Engineer: What surface of the target, an FKBP-type peptidyl-prolyl cis-trans isomerase from Ellagibacter, does this nanobody cover?

Target: MLERGQKVAINYAGWLEDGTEFVNTWLVPDSATITIGASGLLPAFEEQLLPMENGTRRTFSIPCEKAYGAYDPAGVISVAADTFPHASELPIGQYIEFSIPGGKARAKVLAIEDGQVLFDTNHELAGHNLSFEVELVDDGTTTALEAEGSSTGCGCNRLRESLGKCDCDHGHAHH

Starting nanobody: EVQLVESGGGVVQPGGSLRLSCVASRIFFFPHERAWYRQTPGNQRDWLATISVLGSAFYADSVKGRFTVSRDNAKNTVYLQMNSLRPEDTALYYCRDLDGGYWGQGTLVTVSS

Analyst: A patch of aromatic and aliphatic side chains meets CDR1, while the target's Glu124 and Arg106 offer charged partners nearby. Numbering is sequential along each chain, not an antibody scheme. Every structure and binding effect here is computed, not measured.

Engineer: In the nanobody's CDR2, Phe58 rests against the target's Gly93 and Gln94. What does Phe58Trp do to binding?

Analyst: Predicted binding strengthens, making this the current lead. Tryptophan lies against the target's Tyr95 and Arg106, both plausible partners for a broader aromatic ring.

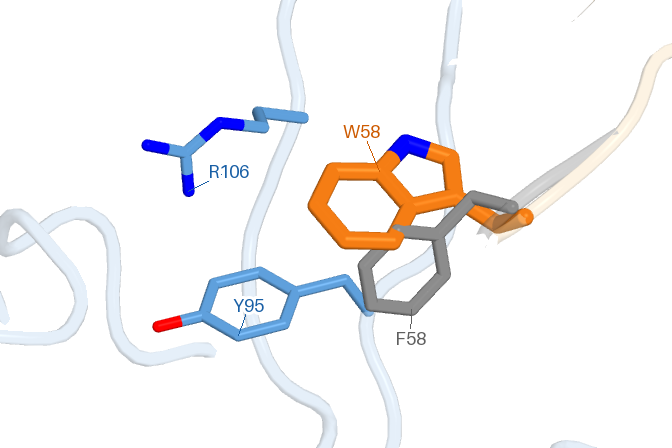
Phe58Trp near target Tyr95 and Arg106, with the old binder overlaid on the new pose (old side chain gray, new orange, target blue). In every panel, a dashed line is a polar contact in that particular model; the description keeps to bonds found in a majority of the models.

Engineer: Leu54 contacts the target's Phe22, Glu124 and Leu125. Should Leu54Ile go into affinity maturation?

Analyst: No, it is predicted to undermine binding. Isoleucine touches target Thr20 and Glu124 but loses Phe22, Leu125 and a backbone hydrogen bond to Glu124. Branching nearer the backbone probably fits poorly.

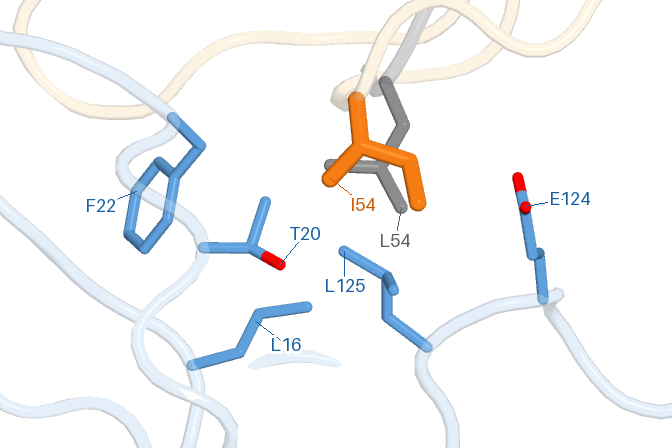
Leu54Ile near target Phe22, Glu124 and Leu125.

Engineer: Ser52 hydrogen-bonds to the target's Glu124. Does Ser52Thr strengthen or weaken binding?

Analyst: It is predicted to strengthen it, and joins the lead. Threonine keeps the bond and adds packing against target Tyr95 and Glu124, probably through its extra methyl.

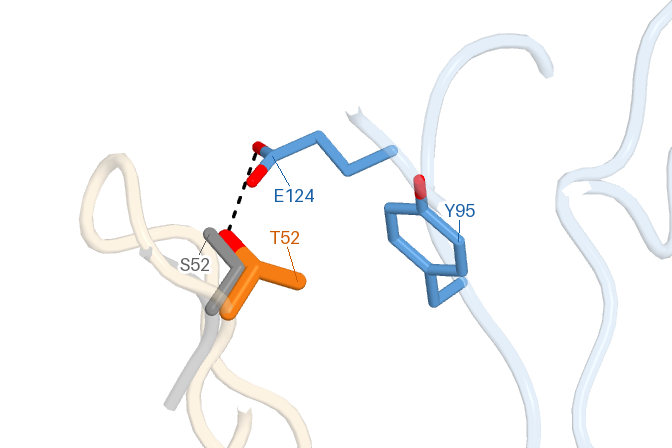
Ser52Thr near target Tyr95 and Glu124.

Engineer: Ile27 leans on the target's Ser39; Gly100 has no steady partner. Does Ile27Asp with Gly100Asn reduce affinity?

Analyst: No, predicted affinity rises, and both carry forward. Asp27 only grazes target Ser39 and Gly40, and Asn100 finds no lasting contact. The nanobody's Val53 gains target Phe22, but the contacts don't clearly explain the improvement.

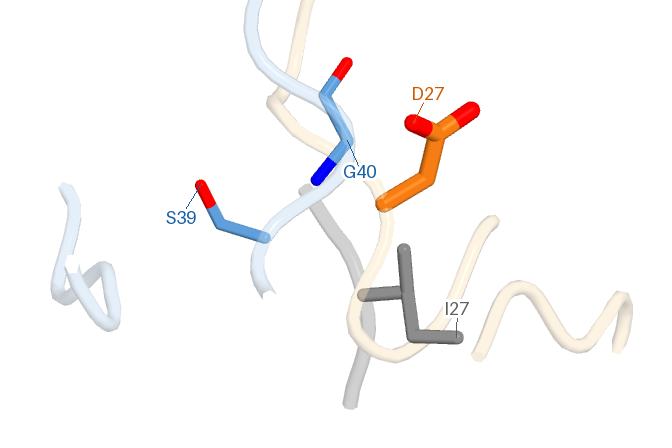
Ile27Asp near target Ser39 and Gly40.

Engineer: Pro31 contacts the target's Phe22, Val23 and Tyr68, and Glu33 forms a salt bridge with its Arg106. Is Pro31Leu with Glu33Trp an improvement or a liability?

Analyst: A large predicted liability. Leu31 only brushes Phe22 and Tyr68, losing a backbone hydrogen bond, while Trp33 trades the salt bridge for packing on target Tyr95 and Arg106. Either change could be responsible.

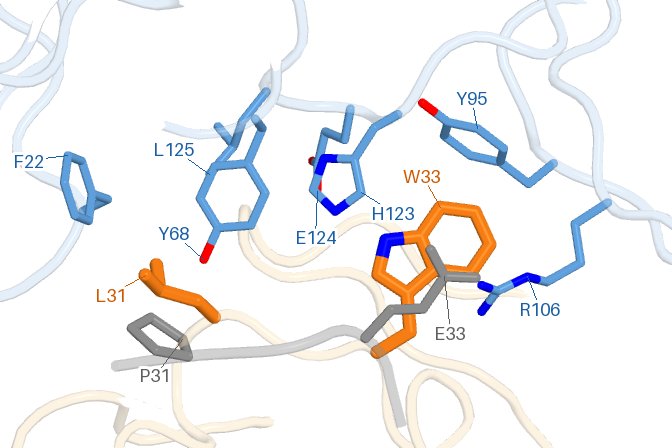
Pro31Leu and Glu33Trp near target Phe22, Tyr68, Tyr95 and Arg106.

Engineer: Asp27 skims the target's Ser39 and Gly40. What follows from Asp27Gly?

Analyst: Predicted binding is about unchanged, so the lead keeps aspartate. Glycine just grazes target Thr33 and Ile34, suggesting this side chain contributes little in this design.

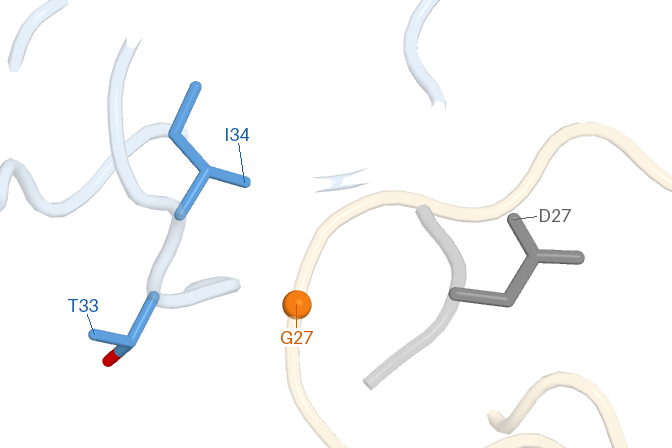
Asp27Gly near target Thr33 and Ile34, with the old binder overlaid on the new pose.

Engineer: Thr52 touches the target's Tyr95 and Glu124. Is Thr52Ser worth taking forward?

Analyst: No, it is expected to weaken binding. The hydrogen bond to Glu124 survives but the packing goes, which supports a role for the methyl.

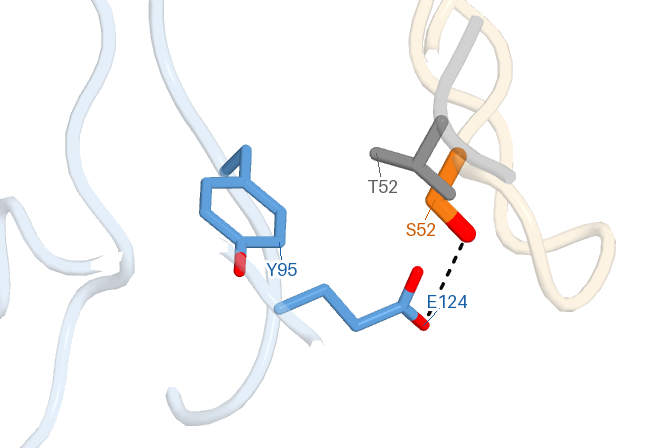
Thr52Ser near target Tyr95 and Glu124.

Engineer: Pro31 sits against the target's Phe22, Val23 and Tyr68, and Thr52 against its Tyr95 and Glu124. Which way does Pro31Lys with Thr52Ser move binding?

Analyst: Predicted binding falls sharply, and no reliable pose emerges. Serine alone costs less, so lysine probably adds damage, replacing a rigid ring with a flexible, charged chain beside hydrophobic residues.

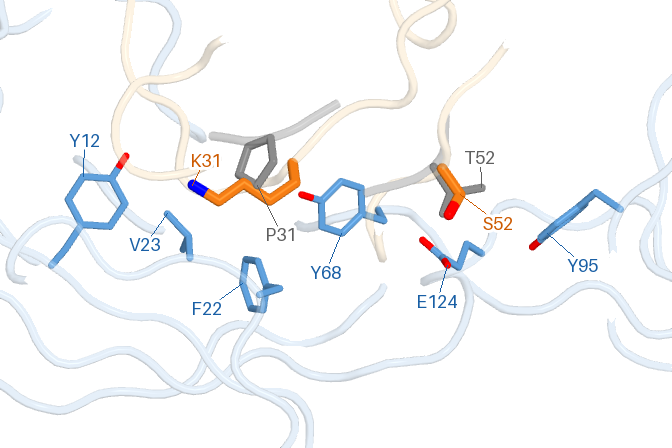
Pro31Lys and Thr52Ser overlaid on the lead's pose, near target Phe22, Tyr68, Tyr95 and Glu124.

Engineer: Phe29's backbone hydrogen-bonds to the target's Tyr12, and Phe30 contacts its Leu42, Tyr68, Leu130 and Phe132. Does Phe29Val with Phe30Ile lower affinity?

Analyst: No, it raises predicted affinity, and this candidate becomes the current lead. Val29 keeps the bond and nestles against target Tyr12, Leu41 and Phe45; Ile30 retains all but Leu130. The nanobody's Asp27 also gains a hydrogen bond to the backbone of target Thr35. The smaller pair may let the loop settle better, though neither mutation can be credited alone.

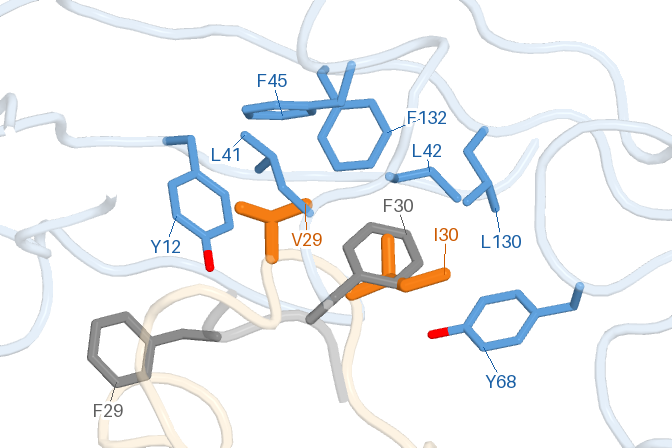
Phe29Val and Phe30Ile near target Tyr12, Leu41, Leu42, Phe45, Tyr68 and Phe132.

Engineer: Ile30 touches the target's Leu42, Tyr68 and Phe132, and Asp99 hydrogen-bonds to its His123. Does Ile30Asn with Asp99Gly help or hurt?

Analyst: It hurts badly in the prediction, leaving the pose uncertain. A polar amide probably suits that hydrophobic pocket poorly, but glycine also removes the side chain available to His123.

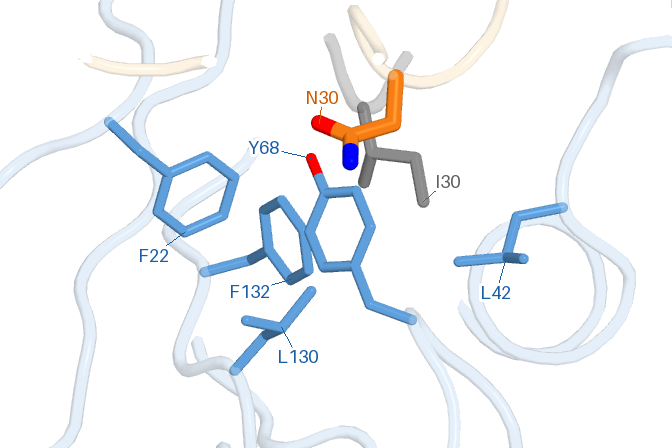
Ile30Asn overlaid on the lead's pose, near target Leu42, Tyr68 and Phe132.

Engineer: Asp27 contacts the target's Thr35 and Ala38, and Glu33 pairs with its Arg106. What is the consequence of Asp27His with Glu33His?

Analyst: Predicted binding becomes much weaker. His27 shifts to target Tyr12, Ala32 and Ile34, and His33 to target His123 and Glu124. Losing the salt bridge may matter, though the nanobody's Val53 also loses its backbone bond to Glu124.

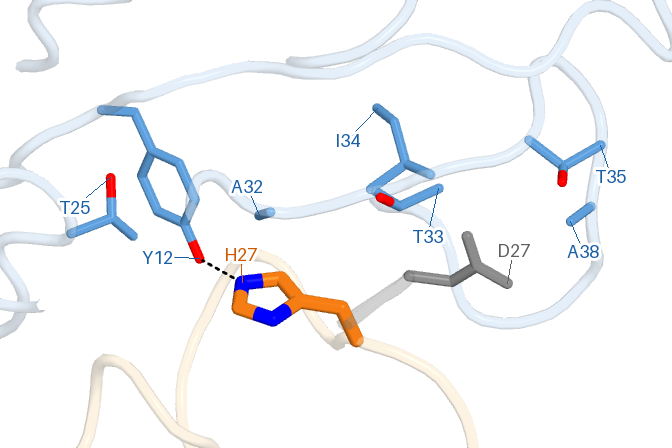
Asp27His near target Tyr12, Ala32, Ile34 and Thr35.

Engineer: Ile30 meets the target's Leu42, Tyr68 and Phe132, and Leu54 its Thr20, Phe22, Glu124 and Leu125. Does Ile30Val with Leu54Ile belong in maturation?

Analyst: No, the predicted loss is large. Val30 misses Phe132, and Ile54 keeps only Glu124. Leu54Ile is already unfavorable alone, and a shorter residue at 30 may compound that.

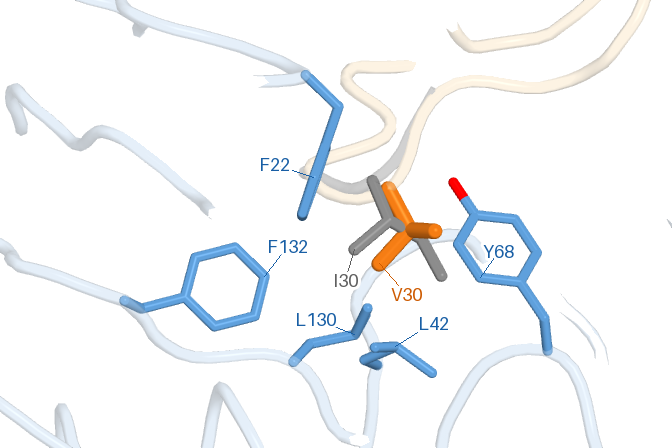
Ile30Val near target Leu42, Tyr68 and Phe132.

Engineer: Arg26 lies against the target's Ala32, and Ile30 against its Leu42, Tyr68 and Phe132. Is Arg26Tyr with Ile30Val stronger or weaker?

Analyst: It is predicted to be weaker. Tyr26 has no stable partner, and Val30 this time misses Leu42. Valine seems too short to span the pocket, though its effect isn't isolated.

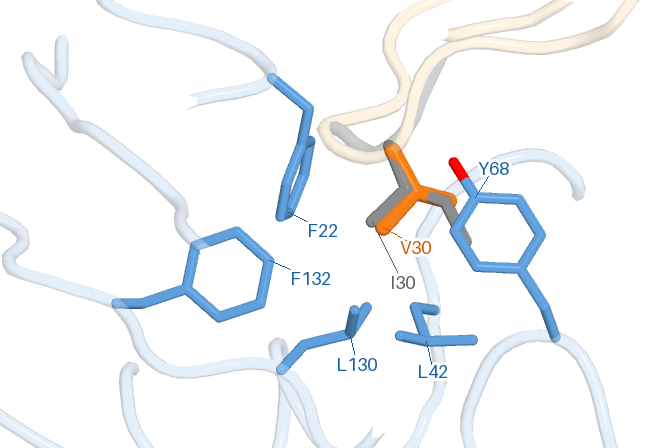
Ile30Val near target Phe22, Leu42, Tyr68 and Phe132.

Engineer: Val29 contacts the target's Tyr12, Leu41 and Phe45, beside Ile30 on its Leu42, Tyr68 and Phe132. Does Val29Met with Ile30Lys cost affinity?

Analyst: Yes, predicted affinity drops steeply, without a dependable pose. Burying lysine's charge is a likely cause, though methionine may contribute.

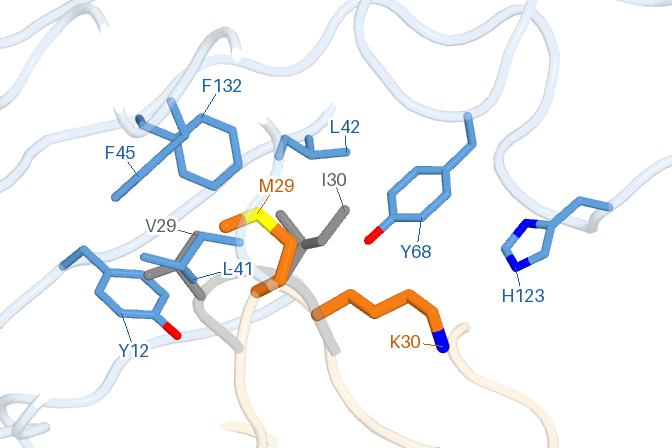
Val29Met and Ile30Lys near target Tyr12, Leu41, Leu42, Phe45 and Phe132.

Engineer: Ile30 reaches the target's Leu42, Tyr68 and Phe132, and Pro31 its Phe22, Val23 and Tyr68. Is Ile30Phe with Pro31Leu a gain or a liability?

Analyst: A predicted liability. Phe30 swaps Phe132 for target Ala67, and Leu31 loses Phe22 while keeping the backbone bond to Tyr68. Earlier leads accommodate Phe30, so losing proline's rigidity may be part of the cost.

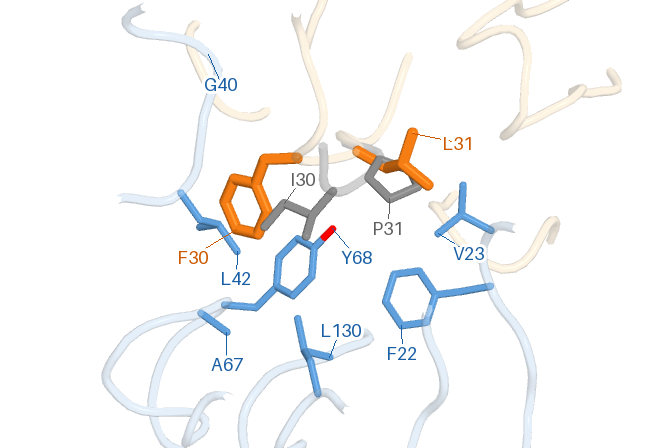
Ile30Phe and Pro31Leu near target Phe22, Val23, Leu42, Ala67 and Tyr68.

Engineer: Val53 and Leu54 both touch the target's Leu125 and make backbone hydrogen bonds to its Glu124. How does Val53Arg with Leu54Phe affect binding?

Analyst: Modelled binding becomes far weaker, with no trustworthy pose. The larger side chains may crowd the loop away from Glu124.

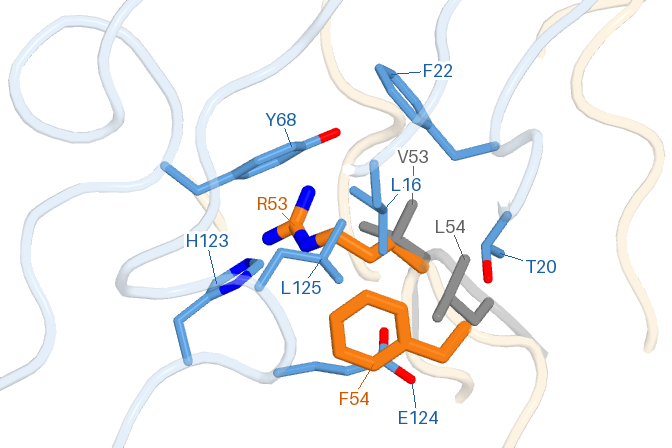
Val53Arg and Leu54Phe overlaid on the lead's pose, near target Phe22, Tyr68, Glu124 and Leu125.

Engineer: Glu33 pairs with the target's Arg106, and Leu54 contacts its Thr20, Phe22, Glu124 and Leu125. Should Glu33Asn with Leu54Ser advance?

Analyst: No, it is predicted to undermine binding severely, and the pose is unresolved. Giving up a charge pair and hydrophobic packing together is the likely reason.

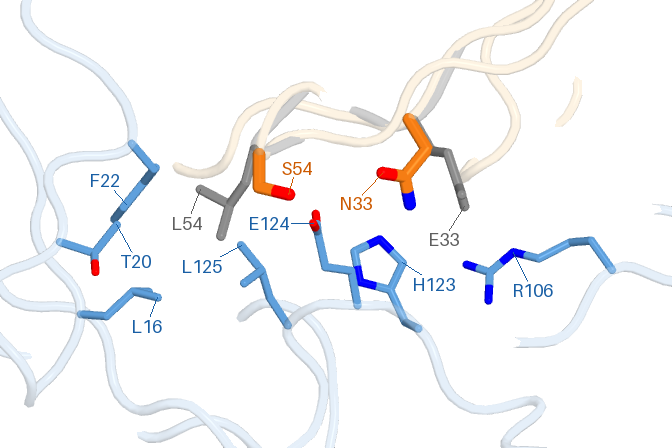
Glu33Asn and Leu54Ser overlaid on the lead's pose, near target Phe22, Arg106, Glu124 and Leu125.

Engineer: Which design comes out best overall?

Analyst: The one carrying Ile27Asp, Phe29Val, Phe30Ile, Ser52Thr, Phe58Trp and Gly100Asn. It has a confidently modelled interface and is predicted to bind far better than the start.

Final nanobody: EVQLVESGGGVVQPGGSLRLSCVASRDFVIPHERAWYRQTPGNQRDWLATITVLGSAWYADSVKGRFTVSRDNAKNTVYLQMNSLRPEDTALYYCRDLDNGYWGQGTLVTVSS

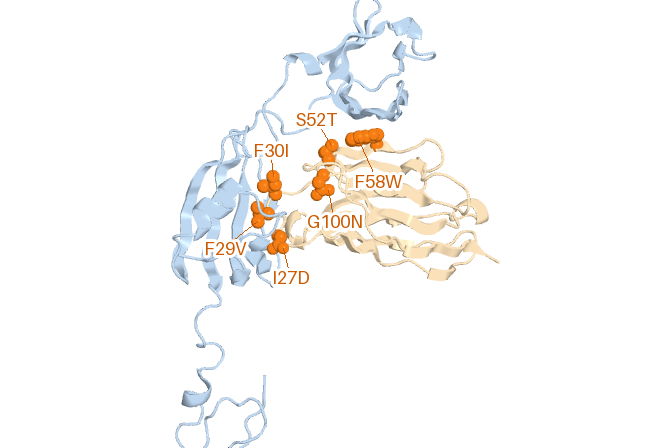
The final complex, target pale blue and nanobody pale orange, with side chains that differ from the start as orange spheres.

Engineer: What does this target want from a binder?

Analyst: In CDR1, the predictions favor compact hydrophobic residues: Val29 against target Tyr12, Leu41 and Phe45, Ile30 spanning target Leu42, Tyr68 and Phe132, and Pro31 on target Phe22. They also favor acidic Glu33 facing target Arg106, although that position never changes alone.

In CDR2, they favor Thr52's hydroxyl and methyl, Val53 and Leu54 with their backbones bonded to target Glu124, and Trp58's broad ring against target Tyr95 and Arg106.

They argue against serine at 52 and isoleucine at 54. Less certainly, since the evidence comes from paired mutations, they disfavor polar, charged or shorter residues at 30, replacing Pro31, removing the charge at 33, and enlarging 53 and 54 together.